An aspartate lies at the centre of this site on a DUF3969 domain-containing protein from Bacillaceae, in a largely helical stretch where acidic side chains mingle with hydrophobic ones. The binder is a nanobody. Every structure and every effect on binding described here is predicted by computation rather than measured.

Target sequence: MDQLLLNATSKEELEKILLLNVVGLIEGINENSITIEEAEKVLFSPYIMKLVDSMGISKEVLEVIHLGTELEDVESLIPEKLPESLIEIKEKSINLLEKRKEHKFQDKVIKKY

Starting nanobody: QWQLVESGGGLVQAGGSLRLSCTASGFILSEFNSGWYRQTAGNEREWVAFIMIFGSLFYADSVKGRFTISRDNAKNTVYLQMNSLKPEDTAVYYCAAYSSHLGFESWGQGTPVTVSS

Folding the sequences together gives this model.
Amino acid sequence: MDQLLLNATSKEELEKILLLNVVGLIEGINENSITIEEAEKVLFSPYIMKLVDSMGISKEVLEVIHLGTELEDVESLIPEKLPESLIEIKEKSINLLEKRKEHKFQDKVIKKY
Amino acid sequence: QWQLVESGGGLVQAGGSLRLSCTASGFILSEFNSGWYRQTAGNEREWVAFIMIFGSLFYADSVKGRFTISRDNAKNTVYLQMNSLKPEDTAVYYCAAYSSHLGFESWGQGTPVTVSS
């Protein structure tokens, strides 16, 4: 099977791609359509945190992904606070996307790898 | 060897304050979620307060506004400041460190707190 690449050509494009994925994962978790464990394989893991930090993304975007990595432990230790965490991550992510509204994608983001 | 050692428990009058400390040895505490549970005789341990790896703070409803959790990374120590103590806060308090990502769970031996009316 061929592979697809999500391609960012700037820091701003990378941040928007990450934020869009955060929102999608949060909604998937909210609707019980994806588990937190699956979301970790997509984005919410310490591996991804280190990777995107090394690429110099803003602290605000890093914080949102960081809050995503906490979800598994929130669910395990204090599950009654999980809805609050999901709301926080979504609201922060939407706000960060709004701040980046004028940074348009220049070309197709999905490419054949 | 991985250890968590609690201190600061004791007998205190209702309305008083105590500060619990928990020092980790053998691992870096800030790489884990850490916090406090408590247990009364015949009951399950209940969570009290947690500080997450990246700094999120959570409190049980029964202690919110009265207890404050903090962490000193230089001392490898997590604290629980307990103010406005009530007799129902009487319990053995356990420090815990936890990360599902690392498959890690560690507990202290507990420090008793007694709040007299």

Residues are numbered sequentially along each chain, not by an antibody scheme. That central residue, target Asp73, meets Asn33 from the binder's CDR1, Met52 from CDR2, and Tyr98 and Ser100 from CDR3. The framework also takes part, reaching target Ile78, Glu80 and Lys81.

Round 1 makes the change I53P in CDR2, where isoleucine only grazes target Glu70. Predicted binding is about the same, so the starting design remains the current lead. Proline is just as peripheral, while binder Asn33 gains contact with target Leu77 and binder His101 loses its hydrogen bond to the backbone of target Thr69.

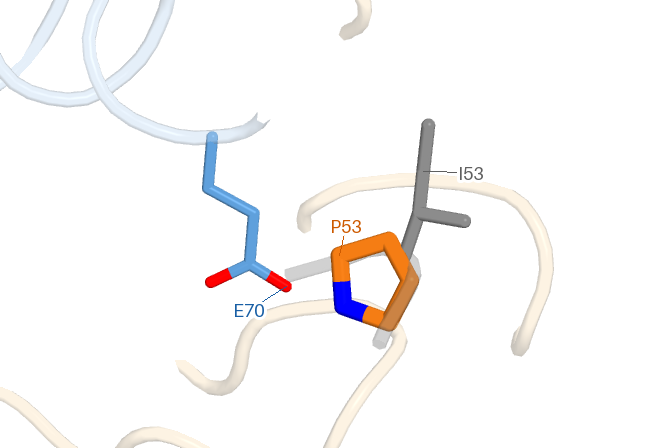
I53P beside target Glu70, with the old side chain gray, the new one orange and target residues blue. Each close-up shows one of several predicted models, with close polar atoms joined by dashes; a bond that most other predictions lack is treated as absent in the text.

Round 2 tries G55N, at a CDR2 glycine on the fringe of target His66 and Glu70. The variant is predicted to bind no better or worse and is set aside. Asparagine merely brushes Glu70.

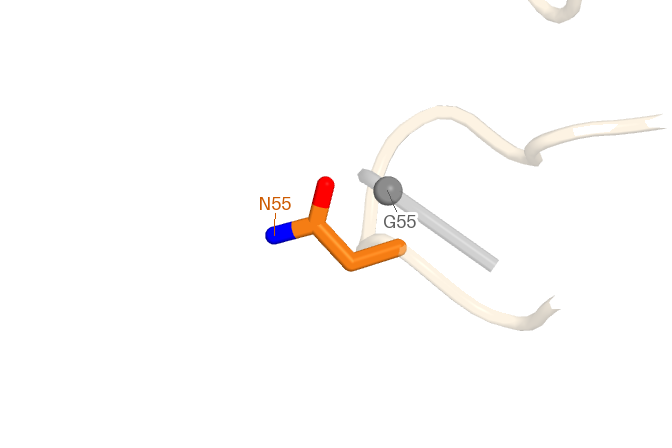
G55N, with no target residue near enough to draw.

Round 3 returns to the isoleucine skirting target Glu70 with I53T. Predicted binding holds level, and the lead stays. Threonine makes only glancing contact with target His66 and Glu70.

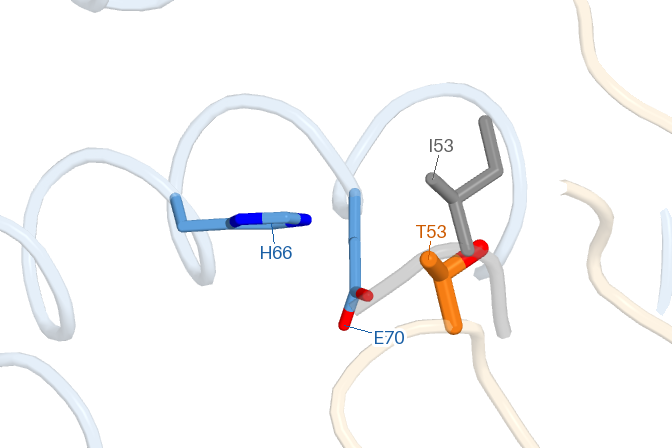
I53T beside target His66 and Glu70.

In round 4, S56A/S100M removes hydroxyls from CDR2 and CDR3. Binder Ser56 hydrogen-bonds to target Glu70, and Ser100 to target Glu72 and Asp73. The pair is predicted to bind worse and is dropped. No reliable model of the complex emerges; lost hydrogen bonds are a plausible cause, but neither change can be singled out.

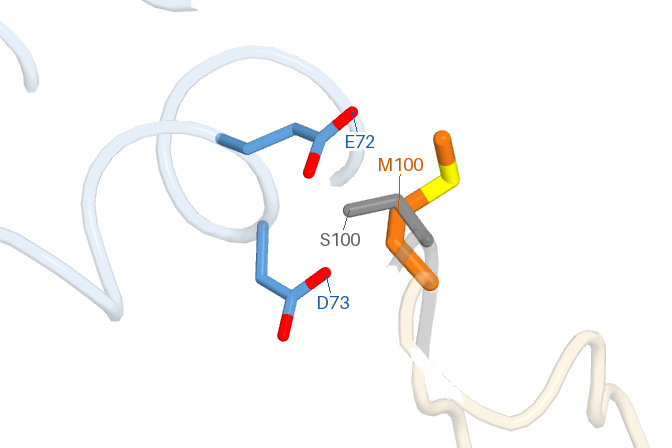
S100M beside target Glu72 and Asp73.

Round 5 tests F54S in CDR2. The phenylalanine rests against target Met49 and His66, with a backbone hydrogen bond to the latter. This variant is predicted to bind far better and becomes the current lead. Serine stays against His66 and hydrogen-bonds to target Glu70 through both backbone and side chain. New hydrogen bonds also link the backbone of binder Ile53 to Glu70, and binder Tyr37 to the backbone of target Leu77. A small polar residue probably lets the loop settle around the carboxylate.

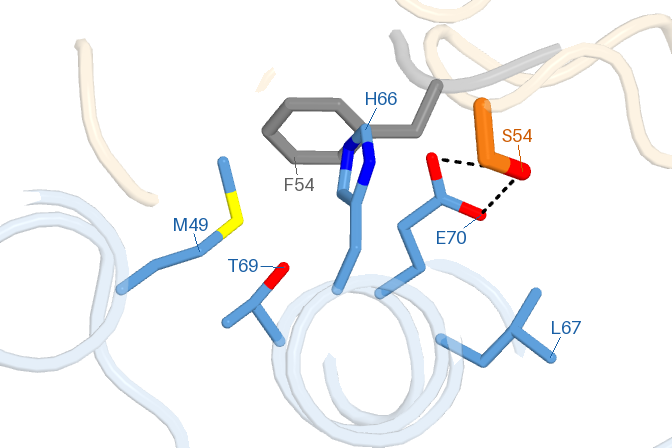
F54S among target Met49, His66, Leu67, Thr69 and Glu70.

Round 6 repeats I53P, now that the isoleucine's backbone bonds to target Glu70. The result is predicted to bind better, and proline is carried forward. Lacking an amide hydrogen, it gives up that bond and only skims target His66 and Glu70; the bond from binder Tyr37 goes too. These contacts do not explain the gain. Proline may stabilize a loop shape available with Ser54, which would account for its neutrality beside Phe54.

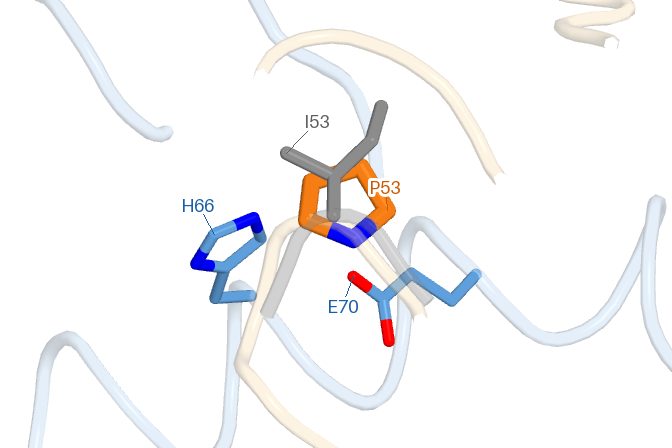
I53P beside target His66 and Glu70.

Round 7 enlarges a CDR2 ring with F58W, where phenylalanine lies against target Val74, Ile78 and Lys81. Predicted binding hardly moves, so phenylalanine stays. Tryptophan reaches target Glu84 and Ser85 but leaves Val74, apparently an even trade.

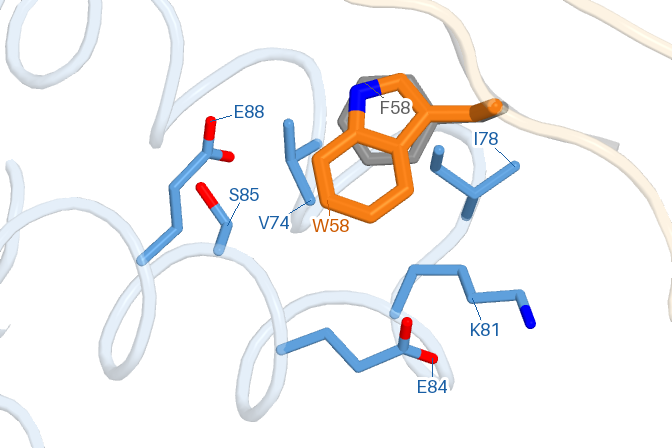
F58W among target Val74, Ile78, Lys81, Glu84 and Ser85.

Round 8 combines F50I/F104R. In the current lead, Phe50 of CDR2 contacts target Ile78, while Phe104 of CDR3 has no lasting target contact. The pair is predicted to bind better, and both changes are kept. Ile50 still meets Ile78, and Arg104 finds no steady partner. Binder Asn33 loses its packing against target Asp73, and binder Tyr59 a backbone hydrogen bond to target Lys81, so the contacts offer no explanation. Added positive charge might suit this acidic surface, but the two contributions cannot be separated.

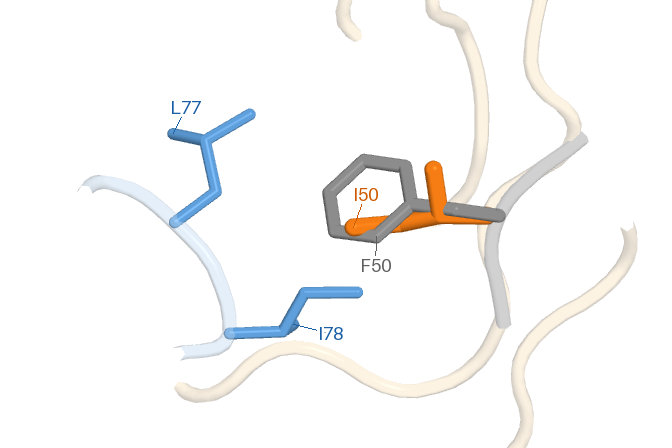
F50I beside target Leu77 and Ile78.

In round 9, M52F replaces a CDR2 methionine lying across target Glu70 and Val74. The variant is predicted to bind about equally well and is not retained. The ring adds target Asp73 and Ile78 to those contacts, showing that wider coverage need not help.

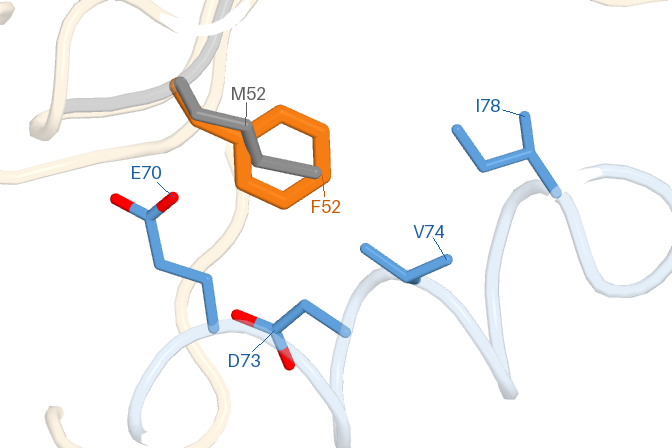
M52F among target Glu70, Asp73, Val74 and Ile78.

Round 10 makes S54N/Y98F. Binder Ser54 touches target His66 and bonds to Glu70, while binder Tyr98 leans on target Asp73 and Leu77. Predicted binding is far worse, and the lead stands. The variant cannot be placed on the target with confidence, leaving the cause open.

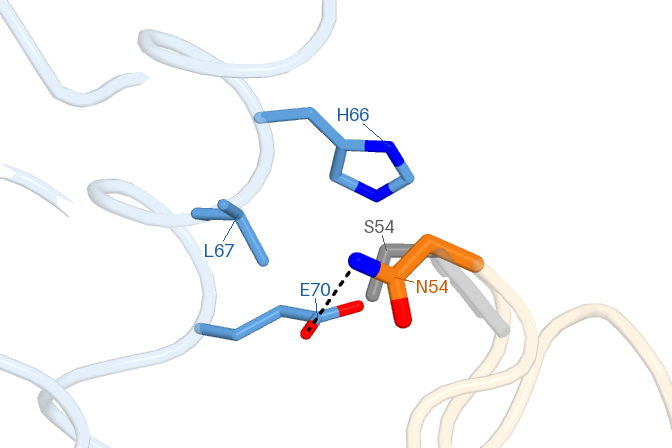
S54N beside target His66, Leu67 and Glu70.

Round 11 applies S54N alone to the serine bonded to target Glu70. It too is predicted to bind far worse and is discarded. Asparagine keeps the Glu70 hydrogen bonds and adds contact with target Leu67, but binder His101 parts from target Glu40. The extra bulk may shift how the nanobody sits. This change could account for round 10, so the effect of Y98F remains unknown.

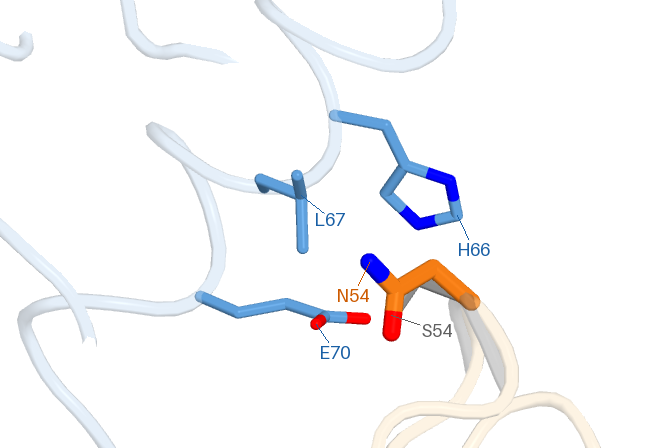
S54N with target His66, Leu67 and Glu70.

Round 12 trims CDR1 with N33A, removing a side chain hydrogen-bonded to target Asp73. Predicted binding is essentially unchanged, and asparagine stays. Alanine scarcely reaches the target, but binder Ile50 gains contact with target Leu77, and binder Tyr98 with target Ser76, perhaps in compensation.

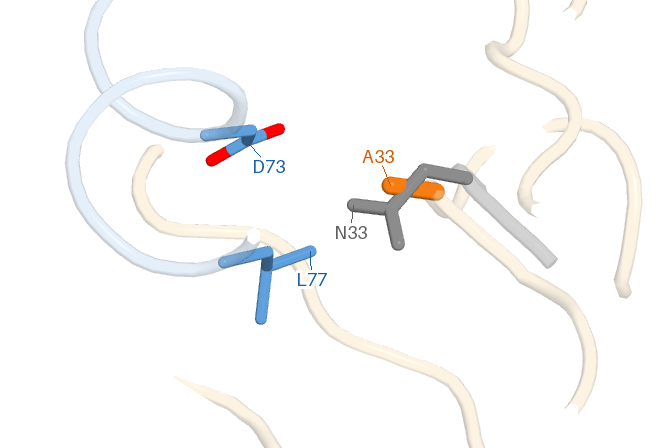
N33A beside target Asp73 and Leu77.

Round 13 introduces S54R/H101R. Binder Ser54 holds target Glu70, while His101 of CDR3 sits against target Glu40 and Pro46 and bonds to the Thr69 backbone. Predicted to bind far worse, the pair is rejected. Arg54 keeps the backbone bond to Glu70 without the side-chain one, and Arg101 retains only Pro46. Positive charge apparently cannot substitute for fit, although the loss cannot be divided between the changes.

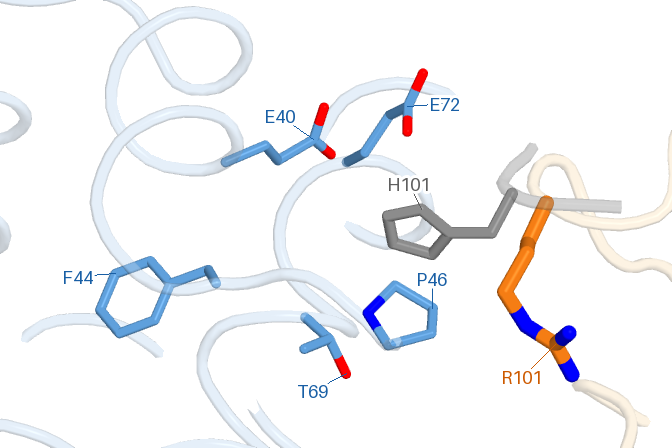
H101R among target Glu40, Phe44, Pro46, Thr69 and Glu72.

Round 14 tries F58A/Y59F in CDR2. Phe58 covers target Val74, Ile78 and Lys81, whereas its neighbour Tyr59 only brushes Lys81. The variant is predicted to bind worse and is left behind. Both new residues hardly meet the target, and binder His101 loses target Glu40. Lost hydrophobic packing is a likely reason, though F58A is not tested alone.

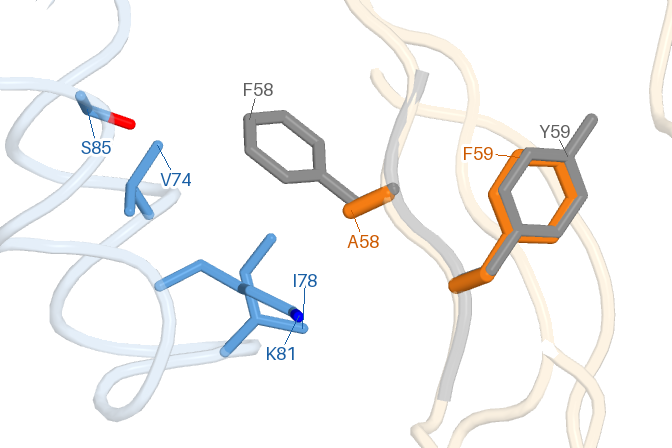
F58A/Y59F beside target Val74, Ile78, Lys81 and Ser85.

Round 15 alters CDR3 with S100P/H101M. The serine bonds to target Glu72 and Asp73, and the histidine engages target Glu40, Pro46 and Thr69. Predicted binding worsens, so neither change is kept. Proline lies against target Ser76 and Leu77, methionine makes only faint contacts, and binder Tyr98 leaves Asp73. Neither new residue replaces the lost hydrogen bonds, which probably matters beside these carboxylates.

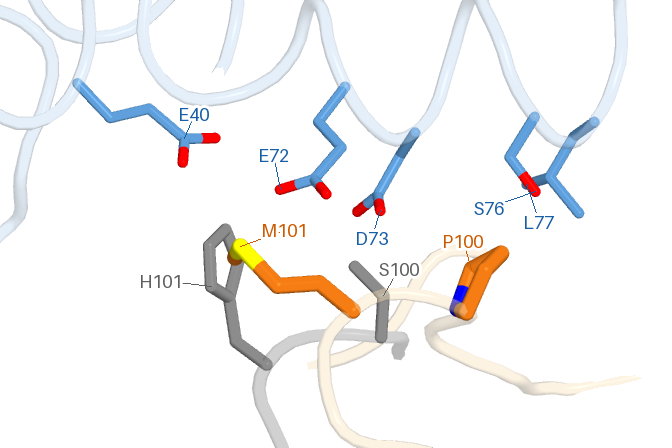
S100P/H101M near target Glu40, Glu72, Asp73, Ser76 and Leu77, with the old binder laid onto the new pose.

In round 16, S100L changes only the serine bonded to target Glu72 and Asp73. The variant is predicted to bind worse than the current lead, which stays. Leucine touches Glu72 but bonds to neither acid. Binder Tyr98 also loses Asp73, and binder His101 loses target Glu40 and Pro46, suggesting that serine helps position the surrounding loop.

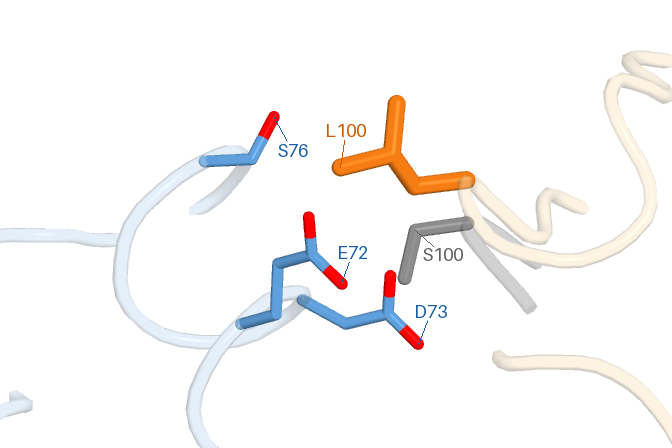
S100L beside target Glu72, Asp73 and Ser76.

Round 17 pairs S54N/F58L, changing the serine at target Glu70 and the ring over target Val74, Ile78 and Lys81. Binding is predicted to be far worse, and the pair is dropped. No dependable pose is found. Because S54N is so costly alone, this says little about leucine.

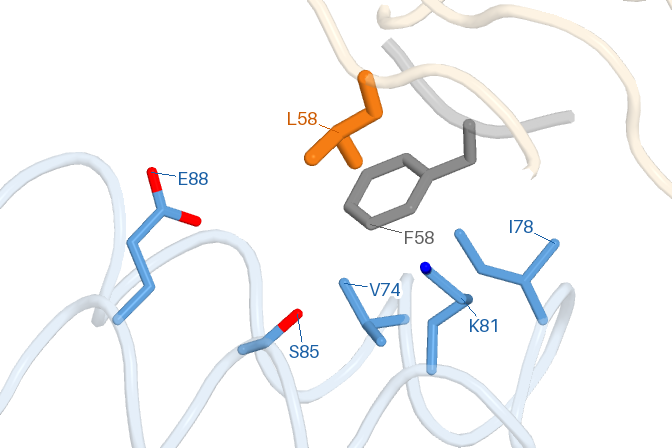
F58L among target Val74, Ile78, Lys81, Ser85 and Glu88.

Round 18 makes M52Y, at the methionine spanning target Glu70 and Val74. The tyrosine variant is predicted to bind worse, so methionine remains. Tyrosine makes the same contacts as phenylalanine did, plus a hydrogen bond to the backbone of target Asp73. Since phenylalanine was tolerated, accommodating the hydroxyl may cost more than its bond returns.

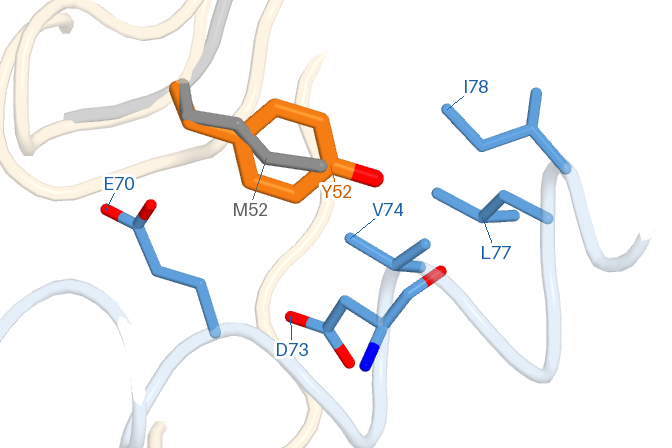
M52Y among target Glu70, Asp73, Val74, Leu77 and Ile78.

Round 19 tests S54H on the serine that meets target His66 and Glu70. The change is predicted to make binding far worse and is not kept. Histidine contacts target Glu63 and His66 but holds Glu70 only through the backbone, and binder His101 again loses target Glu40. As with phenylalanine and asparagine, size is the likely difficulty.

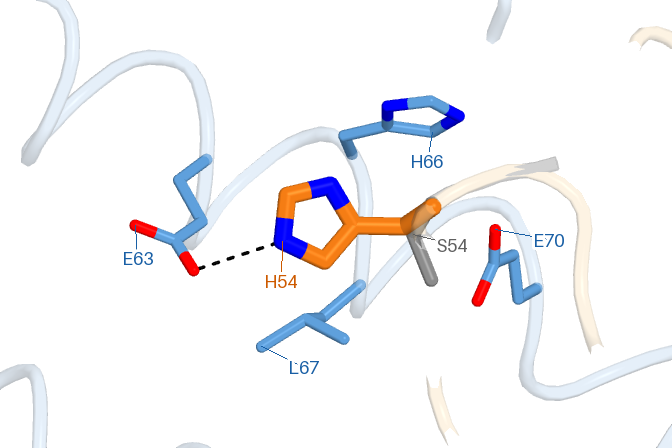
S54H among target Glu63, His66, Leu67 and Glu70.

The best design of the series is the lead from round 8. It carries F50I/I53P/F54S/F104R, has a confidently modelled interface, and is predicted to bind far better than the start.

Final nanobody: QWQLVESGGGLVQAGGSLRLSCTASGFILSEFNSGWYRQTAGNEREWVAIIMPSGSLFYADSVKGRFTISRDNAKNTVYLQMNSLKPEDTAVYYCAAYSSHLGRESWGQGTPVTVSS

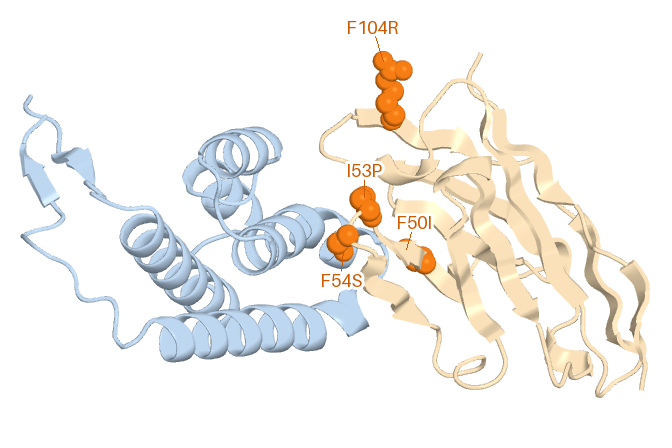
The whole final complex, with the target pale blue, the binder pale orange and the side chains that differ from the start as orange spheres.

The predictions favor a binder that meets this target's carboxylates with small hydrogen-bond donors: above all Ser54 at target Glu70, and also Ser100 at target Glu72 and Asp73. Proline at binder position 53 helps once Ser54 is present, and Ile50 and Arg104 are favored as a pair. An aromatic ring at position 58 suits the patch formed by target Val74, Ile78 and Lys81, while position 52 accepts methionine or phenylalanine. Positions 33 and 55 tolerate the changes tried.

The modelled interface also uses binder His101 against target Glu40, Pro46 and Thr69, binder Tyr98 against target Asp73 and Leu77, framework Trp47 against target Ile78, Glu80 and Lys81, and a salt bridge from binder Asp61 to that lysine, though none of these is tested alone. The predictions argue against tyrosine at 52, hydrophobic replacements at 100, probably the removal of the ring at 58, and most strongly a side chain larger than serine at 54, even one that keeps the same hydrogen bonds.